Biochemist: How does a binder cover exposed hydrophobic side chains without stranding the charged and polar groups between them? That is the problem on the strands and loops of this AtuA-like ferredoxin-fold domain-containing protein from Adineta steineri.

The target sequence is: MNFRQLAKGHKFGPTIKVPVDTVILGRSGDKGGNVNLGLFVHEADEYEWFRSYFTRERLQQLIGDDWKKSYFIERVEMPHIYAIHYVVYGILGRGVSSSIILDNLGKGFADYIRSKYIDIPEKFVRRYDGKTYDN

The starting minibinder, our first template, is: EDEDIRIIKILIFKDPFDGPTSLFDFLIYILNFVDGILEIEGGLSERIRKLFLKVLNDLKEYIKDNFDEEEAEIFSKKIERIIKKHFGDEE

Computed backbone of the complex, before any changes:
Amino acid sequence: MNFRQLAKGHKFGPTIKVPVDTVILGRSGDKGGNVNLGLFVHEADEYEWFRSYFTRERLQQLIGDDWKKSYFIERVEMPHIYAIHYVVYGILGRGVSSSIILDNLGKGFADYIRSKYIDIPEKFVRRYDGKTYDN
Amino acid sequence: EDEDIRIIKILIFKDPFDGPTSLFDFLIYILNFVDGILEIEGGLSERIRKLFLKVLNDLKEYIKDNFDEEEAEIFSKKIERIIKKHFGDEE
């Protein structure tokens, strides 16, 4: 562990590995080969962490082994409403895929992403007192 | 405030990502939606109207930084028309 990694941890404080849906809300929609994904948080300080953490690269990492090189992500931020919108191109029903579940997850893509485990600052998790990840 | 922001998120994202979608299609949807909801007489508080203006400016800034010049001009003109229509020469 190096000093710069410890310093980064101090920007938002210590983290805990919990599901995305512990703090982040989401909606998704689909038809054809693409998914629209809207992710949102409740508070301005959560948004500052969220926008720095939830990059295109992070979303690709969460998709993991279901990701293919032909897919790509576009992203737009709407800071005044604490929201980020993504479009994931090619991920639904297009060509050869090793993940039949992902091909059928159009409307459920938000729930698919929100079930993934990530490192969320404990101060934001405690704000919601475990209600989300206990259910 | 947070309640106003929650209302706007519900309105923008309550429906419908159905259909062939791209960021271009999402932007068209959002701009048409905002244009339509701002036309509702007596439907929105001034605080919520101003928050929609901030969202329009968020989108204009994003488009300027991330789209090619021709697409950026198309969207920017549409956004500025919506702003002028509903907010006039507000500073």

Structural biologist: Every structure and effect here is a computed prediction, with no binding measurements behind it. Binder helix 1 lies against target F40 and I81, the following loop runs past target N34 and N36, and helices 2 and 3 cover target V76 through I81.

Biochemist: What does T21S do in that binder loop?

Structural biologist: Predicted affinity increases, and this variant becomes the template. T21 touches and hydrogen-bonds to target N36. Serine gives that up, keeps the backbone bond to target N34 and settles against target K31. Binder F17 and D18 gain hydrogen bonds to target N36 and D30, so losing the methyl group may let the loop seat better.

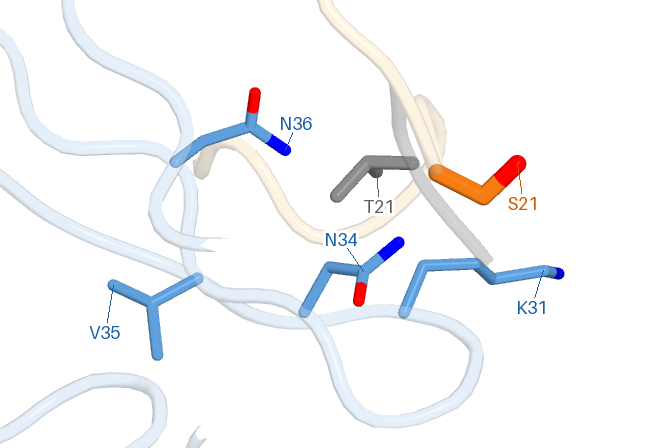
T21S near target K31, N34 and N36, with the old side chain gray, the new one orange and target residues blue. Here and below, any dashes link polar atoms that lie close in one sampled model; a bond that most other predictions lack is treated as absent in the text.

Biochemist: And K9M+S21N+S22L?

Structural biologist: The calculation strongly disfavors it and finds no reliable binding mode. In the template, K9 on helix 1 bonds to the backbone of target V41, which methionine's side chain cannot do. Both loop serines also grow, beside target K31 and Y89, so the cause is unresolved.

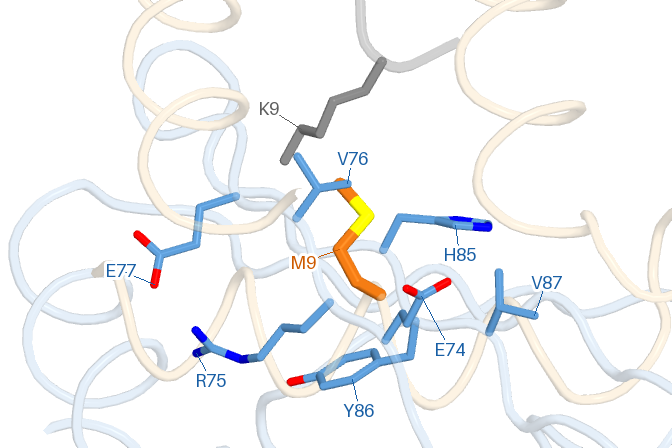
K9M overlaid on the template's pose, with target E74 through E77 and H85 through V87.

Biochemist: What about F26S+Y62F+F67L?

Structural biologist: Predicted affinity drops sharply, and the placement becomes uncertain. Helix 2 loses the F26 ring that covers target M78 and H85, and helix 3 loses the Y62 hydroxyl that bonds to the backbone of target R75. Either could matter, as could loop residue F67, which has no lasting target contact but might support the fold.

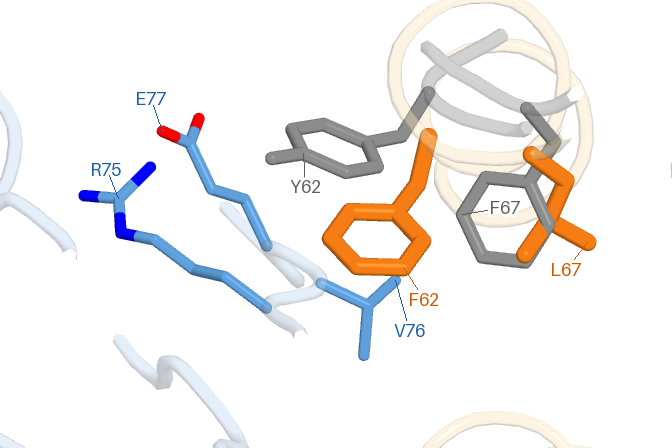
Y62F and F67L overlaid on the template's pose, with target R75, V76 and E77.

Biochemist: How does D2E+F17W+D58N fare?

Structural biologist: It is heavily disfavored by the calculation, with no trustworthy pose. Position 2 stays acidic near target E43. Tryptophan may crowd the space F17 occupies among target S28, N36, G38 and H85, while asparagine removes the charge from D58, the helix 3 partner of target H80.

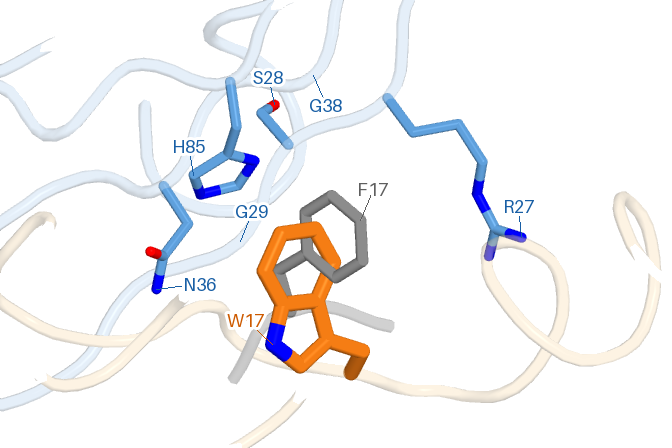
F17W overlaid on the template's pose, with target S28, N36, G38 and H85.

Biochemist: Next is K9R+F13Y, both in helix 1.

Structural biologist: Predicted affinity increases greatly, and both substitutions enter the template. R9 keeps lysine's contacts with target F40, I81 and V41 and adds a hydrogen bond to the I81 backbone. Y13 still covers target F40 and now bonds to target H85. Binder D15 also gains a salt bridge to target R27. Each substitution plausibly adds a polar anchor while preserving hydrophobic contact, but their shares cannot be separated.

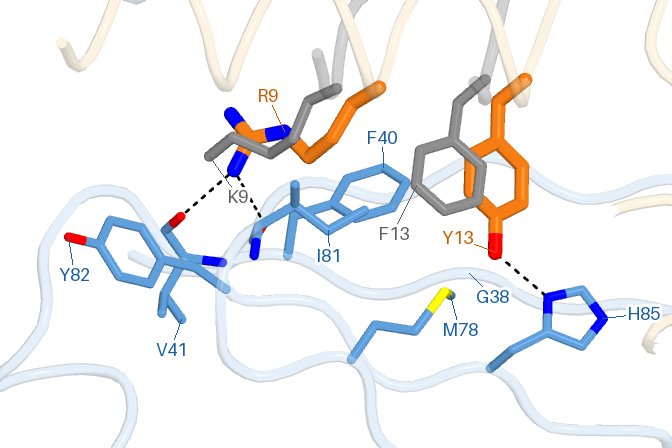
K9R and F13Y with target F40, V41, I81 and H85.

Biochemist: What happens with F17V in the loop?

Structural biologist: Predicted affinity is essentially unchanged, so the template keeps F17. Valine loses target H85 but stays against target S28 and N36, touches G29 and makes a backbone bond to N36. The binder's D15 salt bridge disappears. A ring is apparently optional here.

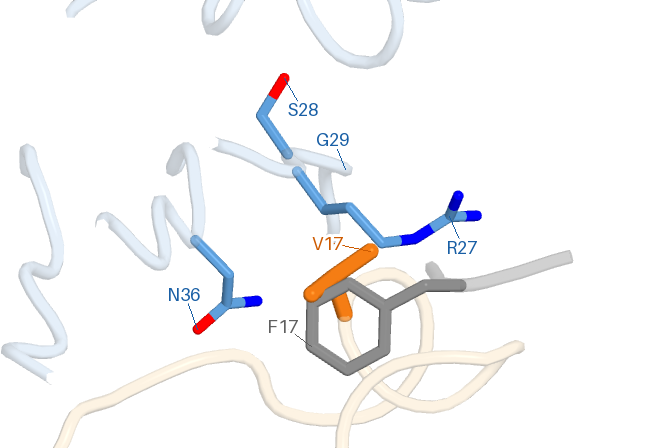
F17V, with the template overlaid on the variant's pose, near target S28, G29 and N36.

Biochemist: And L23M, in helix 2?

Structural biologist: The calculation disfavors it. Methionine retains leucine's contacts with target E74, V76 and V87 and its backbone bond to Y89, and also reaches target R75, H85 and Y86. Binder D18 loses a salt bridge to target K107. Wider contact need not mean better fit, and the flexible chain may cost more to order.

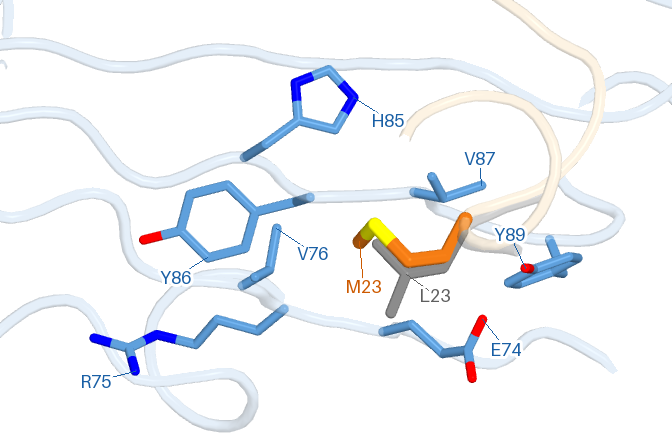
L23M with target E74, V76, H85, V87 and Y89.

Biochemist: What does R9K+L23Q give?

Structural biologist: A large decrease in predicted affinity, without a dependable pose. Lysine presumably gives up arginine's extra bond to target I81, and glutamine brings a polar amide to the target's V76 and V87. Earlier templates dock with K9, which casts suspicion on Q23 without isolating it.

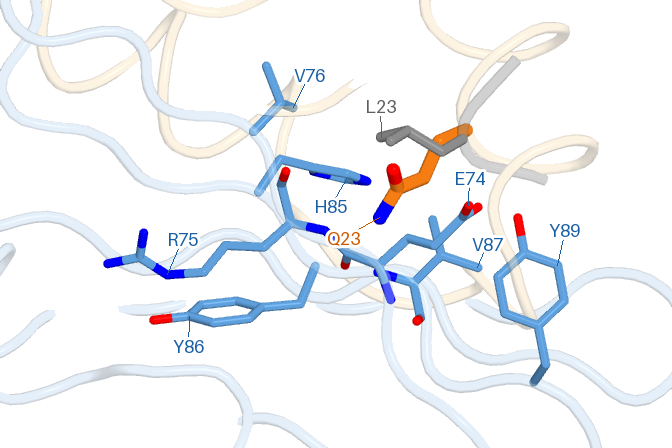
L23Q overlaid on the template's pose, with target E74, V76, V87 and Y89.

Biochemist: How about I12K alone, in helix 1?

Structural biologist: It is strongly disfavored by the calculation, which cannot place the binder with confidence. I12 only grazes target I81, so direct contacts explain little. Perhaps isoleucine supports the binder's own packing, where a charge would be costly.

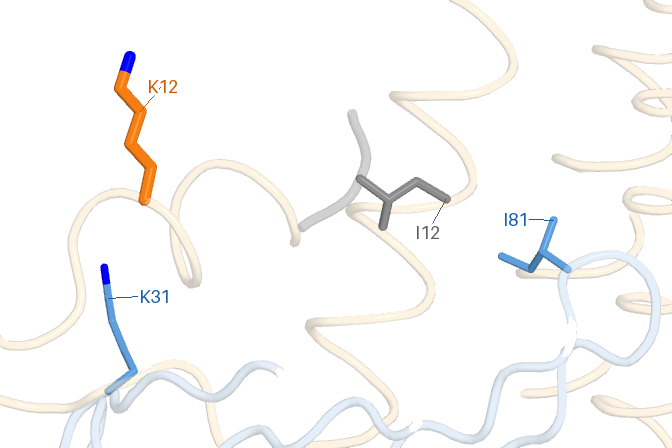
I12K overlaid on the template's pose, with target K31 and I81.

Biochemist: And Y13R+K14Y+Y62M?

Structural biologist: Predicted affinity falls steeply, and no convincing complex emerges. The variant removes the tyrosines that combine ring contact with hydrogen bonds to target H85 and R75. It also replaces loop residue K14, whose backbone bonds to target R27. Arginine at 13 might be repelled by that same R27, though no substitution can be singled out.

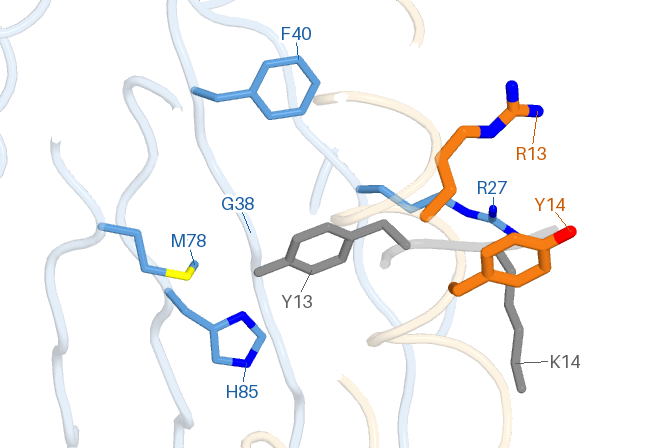
Y13R and K14Y with target R27, F40, M78 and H85.

Biochemist: What comes of L23F+L59F?

Structural biologist: The calculation disfavors this pair by a wide margin. F23 keeps leucine's partners, and F59 on helix 3 adds target V76 to its contact with M78. Binder F26 loses target V76, and binder F17 loses target H85. The contacts hardly explain so large a penalty, although the added rings may crowd their neighbors.

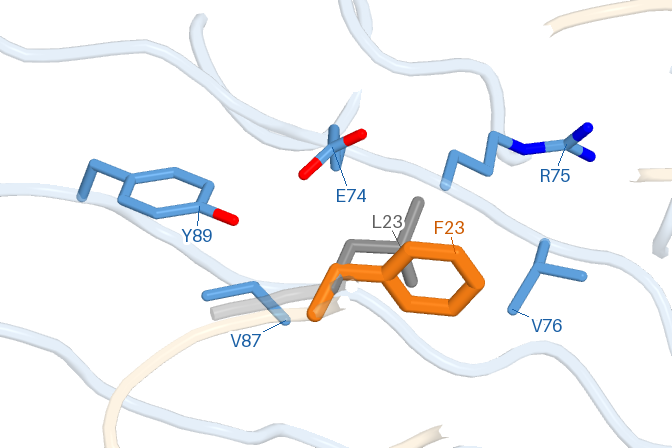
L23F with target E74, V76, V87 and Y89.

Biochemist: Then D2N+I12M+S21W?

Structural biologist: Predicted affinity decreases markedly. N2 removes a possible repulsion from target E43, but none of the new residues holds a target contact. The links from position 21 to target K31 and N34 vanish, as do binder R9's bonds to the target backbone. Tryptophan may be too bulky for the loop, though M12 could contribute.

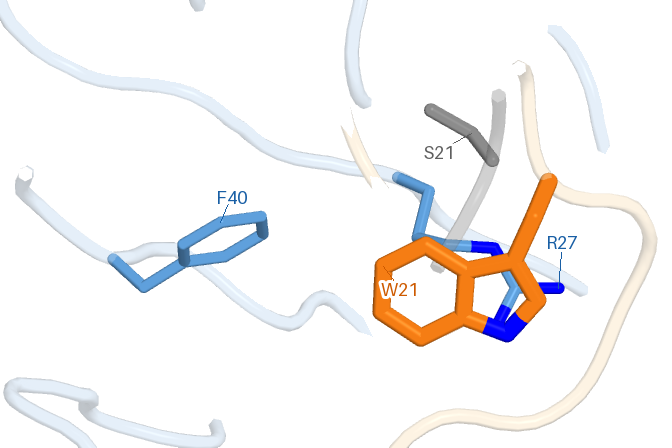
S21W, with the template overlaid on the variant's pose, and target R27 and F40.

Biochemist: Where does K14E+F26Q+V55W land?

Structural biologist: It is strongly disfavored by the calculation, and the binder docks differently. E14 loses the bond to target R27. Q26 abandons target V76, M78 and H85 and merely brushes E74, while W55 on helix 3 touches target M78 as well as I81. Swapping a central ring for an amide while adding bulk nearby may drive the shift.

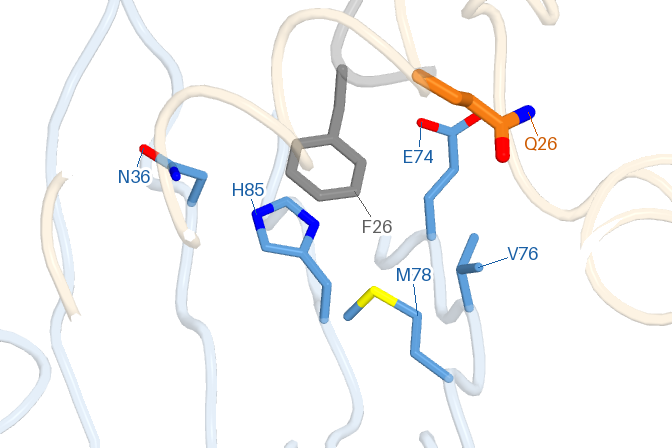
F26Q with target E74, V76, M78 and H85.

Biochemist: What about D58L, in helix 3?

Structural biologist: Predicted affinity decreases by a large amount. Aspartate bonds to both the backbone and side chain of target H80 and touches M78 and P79. Leucine keeps only P79, and binder Y13 and K14 lose their bonds to target R27. This single substitution suggests that the carboxylate helps hold the wider interface in register.

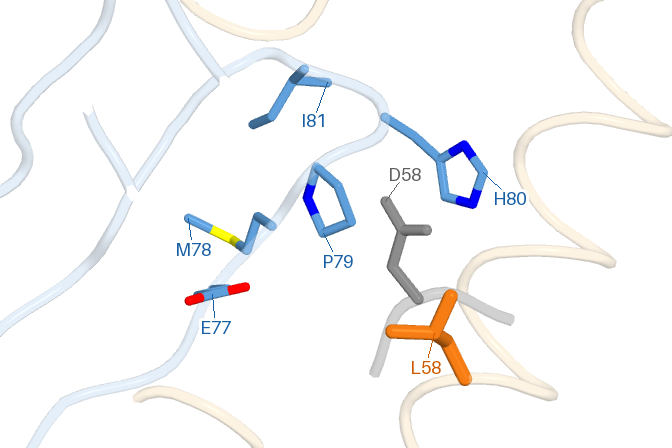
D58L with target M78, P79 and H80.

Biochemist: Back in the loop, what does G19I do?

Structural biologist: It is disfavored by the calculation. Glycine skims target D30, K31 and N36, whereas isoleucine rests against N36 and makes a backbone bond to it. Binder F17, however, loses target S28 and N36, and the D15 salt bridge breaks. The branched side chain may distort the loop.

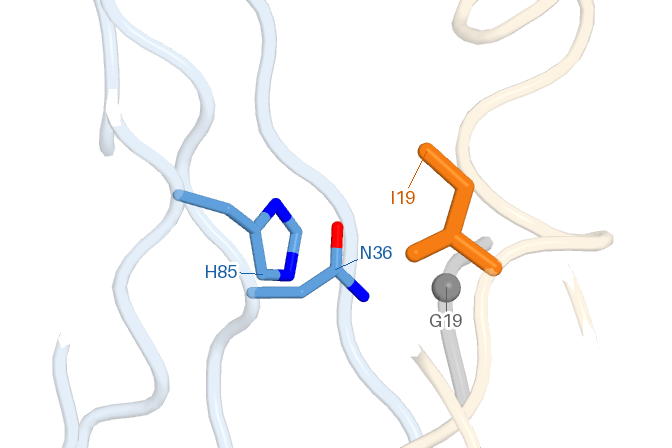
G19I with target N36 and H85.

Biochemist: And its neighbor, P20H?

Structural biologist: The calculation is about neutral, so the template stands. Histidine preserves proline's backbone bond to target N36 and adds contact with that residue, while binder S21 loses target K31. Proline's rigidity seems dispensable.

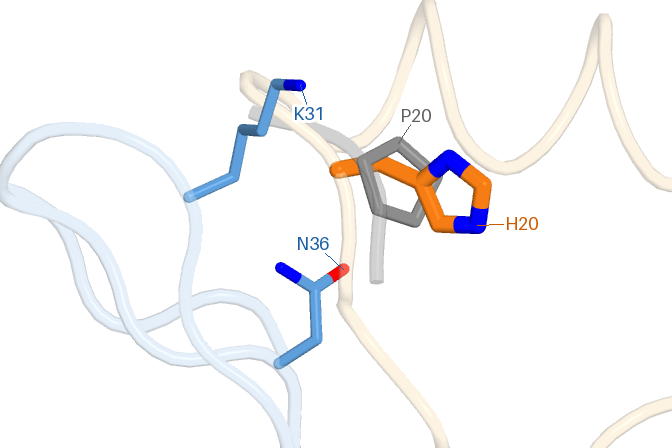
P20H with target K31 and N36.

Biochemist: What is the result of G19K+P20T+G36S?

Structural biologist: Predicted affinity increases, and the template takes all three. K19 makes a backbone bond to target K31, so this position can accept a side chain. T20 keeps the backbone bond to target N36 and adds another through its hydroxyl. Binder S36, in helix 2, stays clear of the target, as glycine does. The new bonds may outweigh the lost links from binder K14 and D15 to target R27, but the credit belongs to the set.

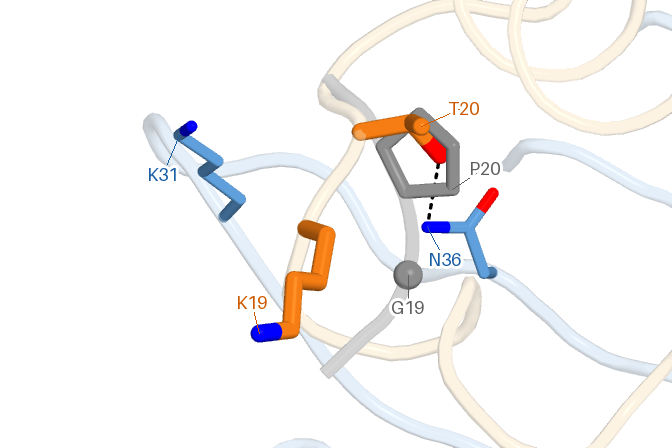
G19K and P20T with target K31 and N36.

Biochemist: How does D18E+S21L do?

Structural biologist: Predicted affinity decreases substantially. D18 lightly touches target D30, K31 and K107, and S21 engages target K31 and N34, but neither replacement keeps a stable contact. That fits a preference for a small residue at 21, although every larger replacement for serine comes with other substitutions.

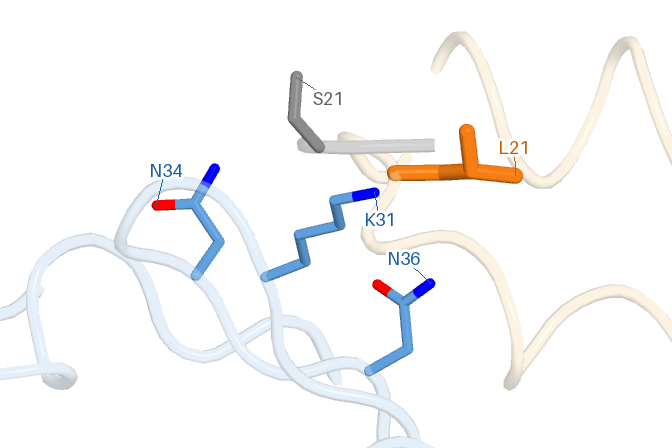
S21L with target K31, N34 and N36.

Biochemist: Which design is best overall?

Structural biologist: The one carrying K9R+F13Y+G19K+P20T+T21S+G36S. Its predicted affinity is far above the starting design's, and its interface is modelled with confidence.

Its sequence is: EDEDIRIIRILIYKDPFDKTSSLFDFLIYILNFVDSILEIEGGLSERIRKLFLKVLNDLKEYIKDNFDEEEAEIFSKKIERIIKKHFGDEE

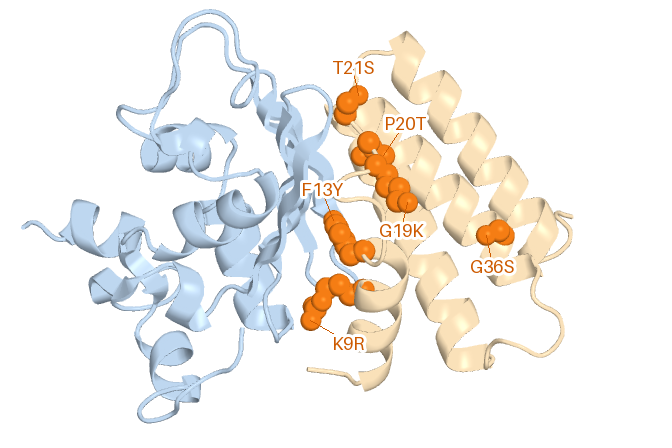
The final complex, with the target pale blue, the binder pale orange and side chains that differ from the start as orange spheres.

Biochemist: So what does this target want from a binder?

Structural biologist: The predictions favor hydrophobic cover of the target's F40, V76, M78, I81 and V87, secured by well-placed hydrogen bonds. On the binder, that means arginine at 9 reaching the target backbone, tyrosine at 13 meeting target H85, and aspartate at 58 holding target H80. Leucine suits 23 better than methionine, and isoleucine is worth keeping at 12. The aromatics F26 and Y62 also carry the modelled interface, though neither is tested alone.

In the binder loop, the predictions favor serine at 21 and hydrogen bonds to target K31, N34 and N36, as with K19 and T20, while 17 accepts phenylalanine or valine. They argue against lysine at 12, isoleucine at 19 and leucine at 58 and, less certainly, against bulk at 21 or polar side chains at 23 and 26.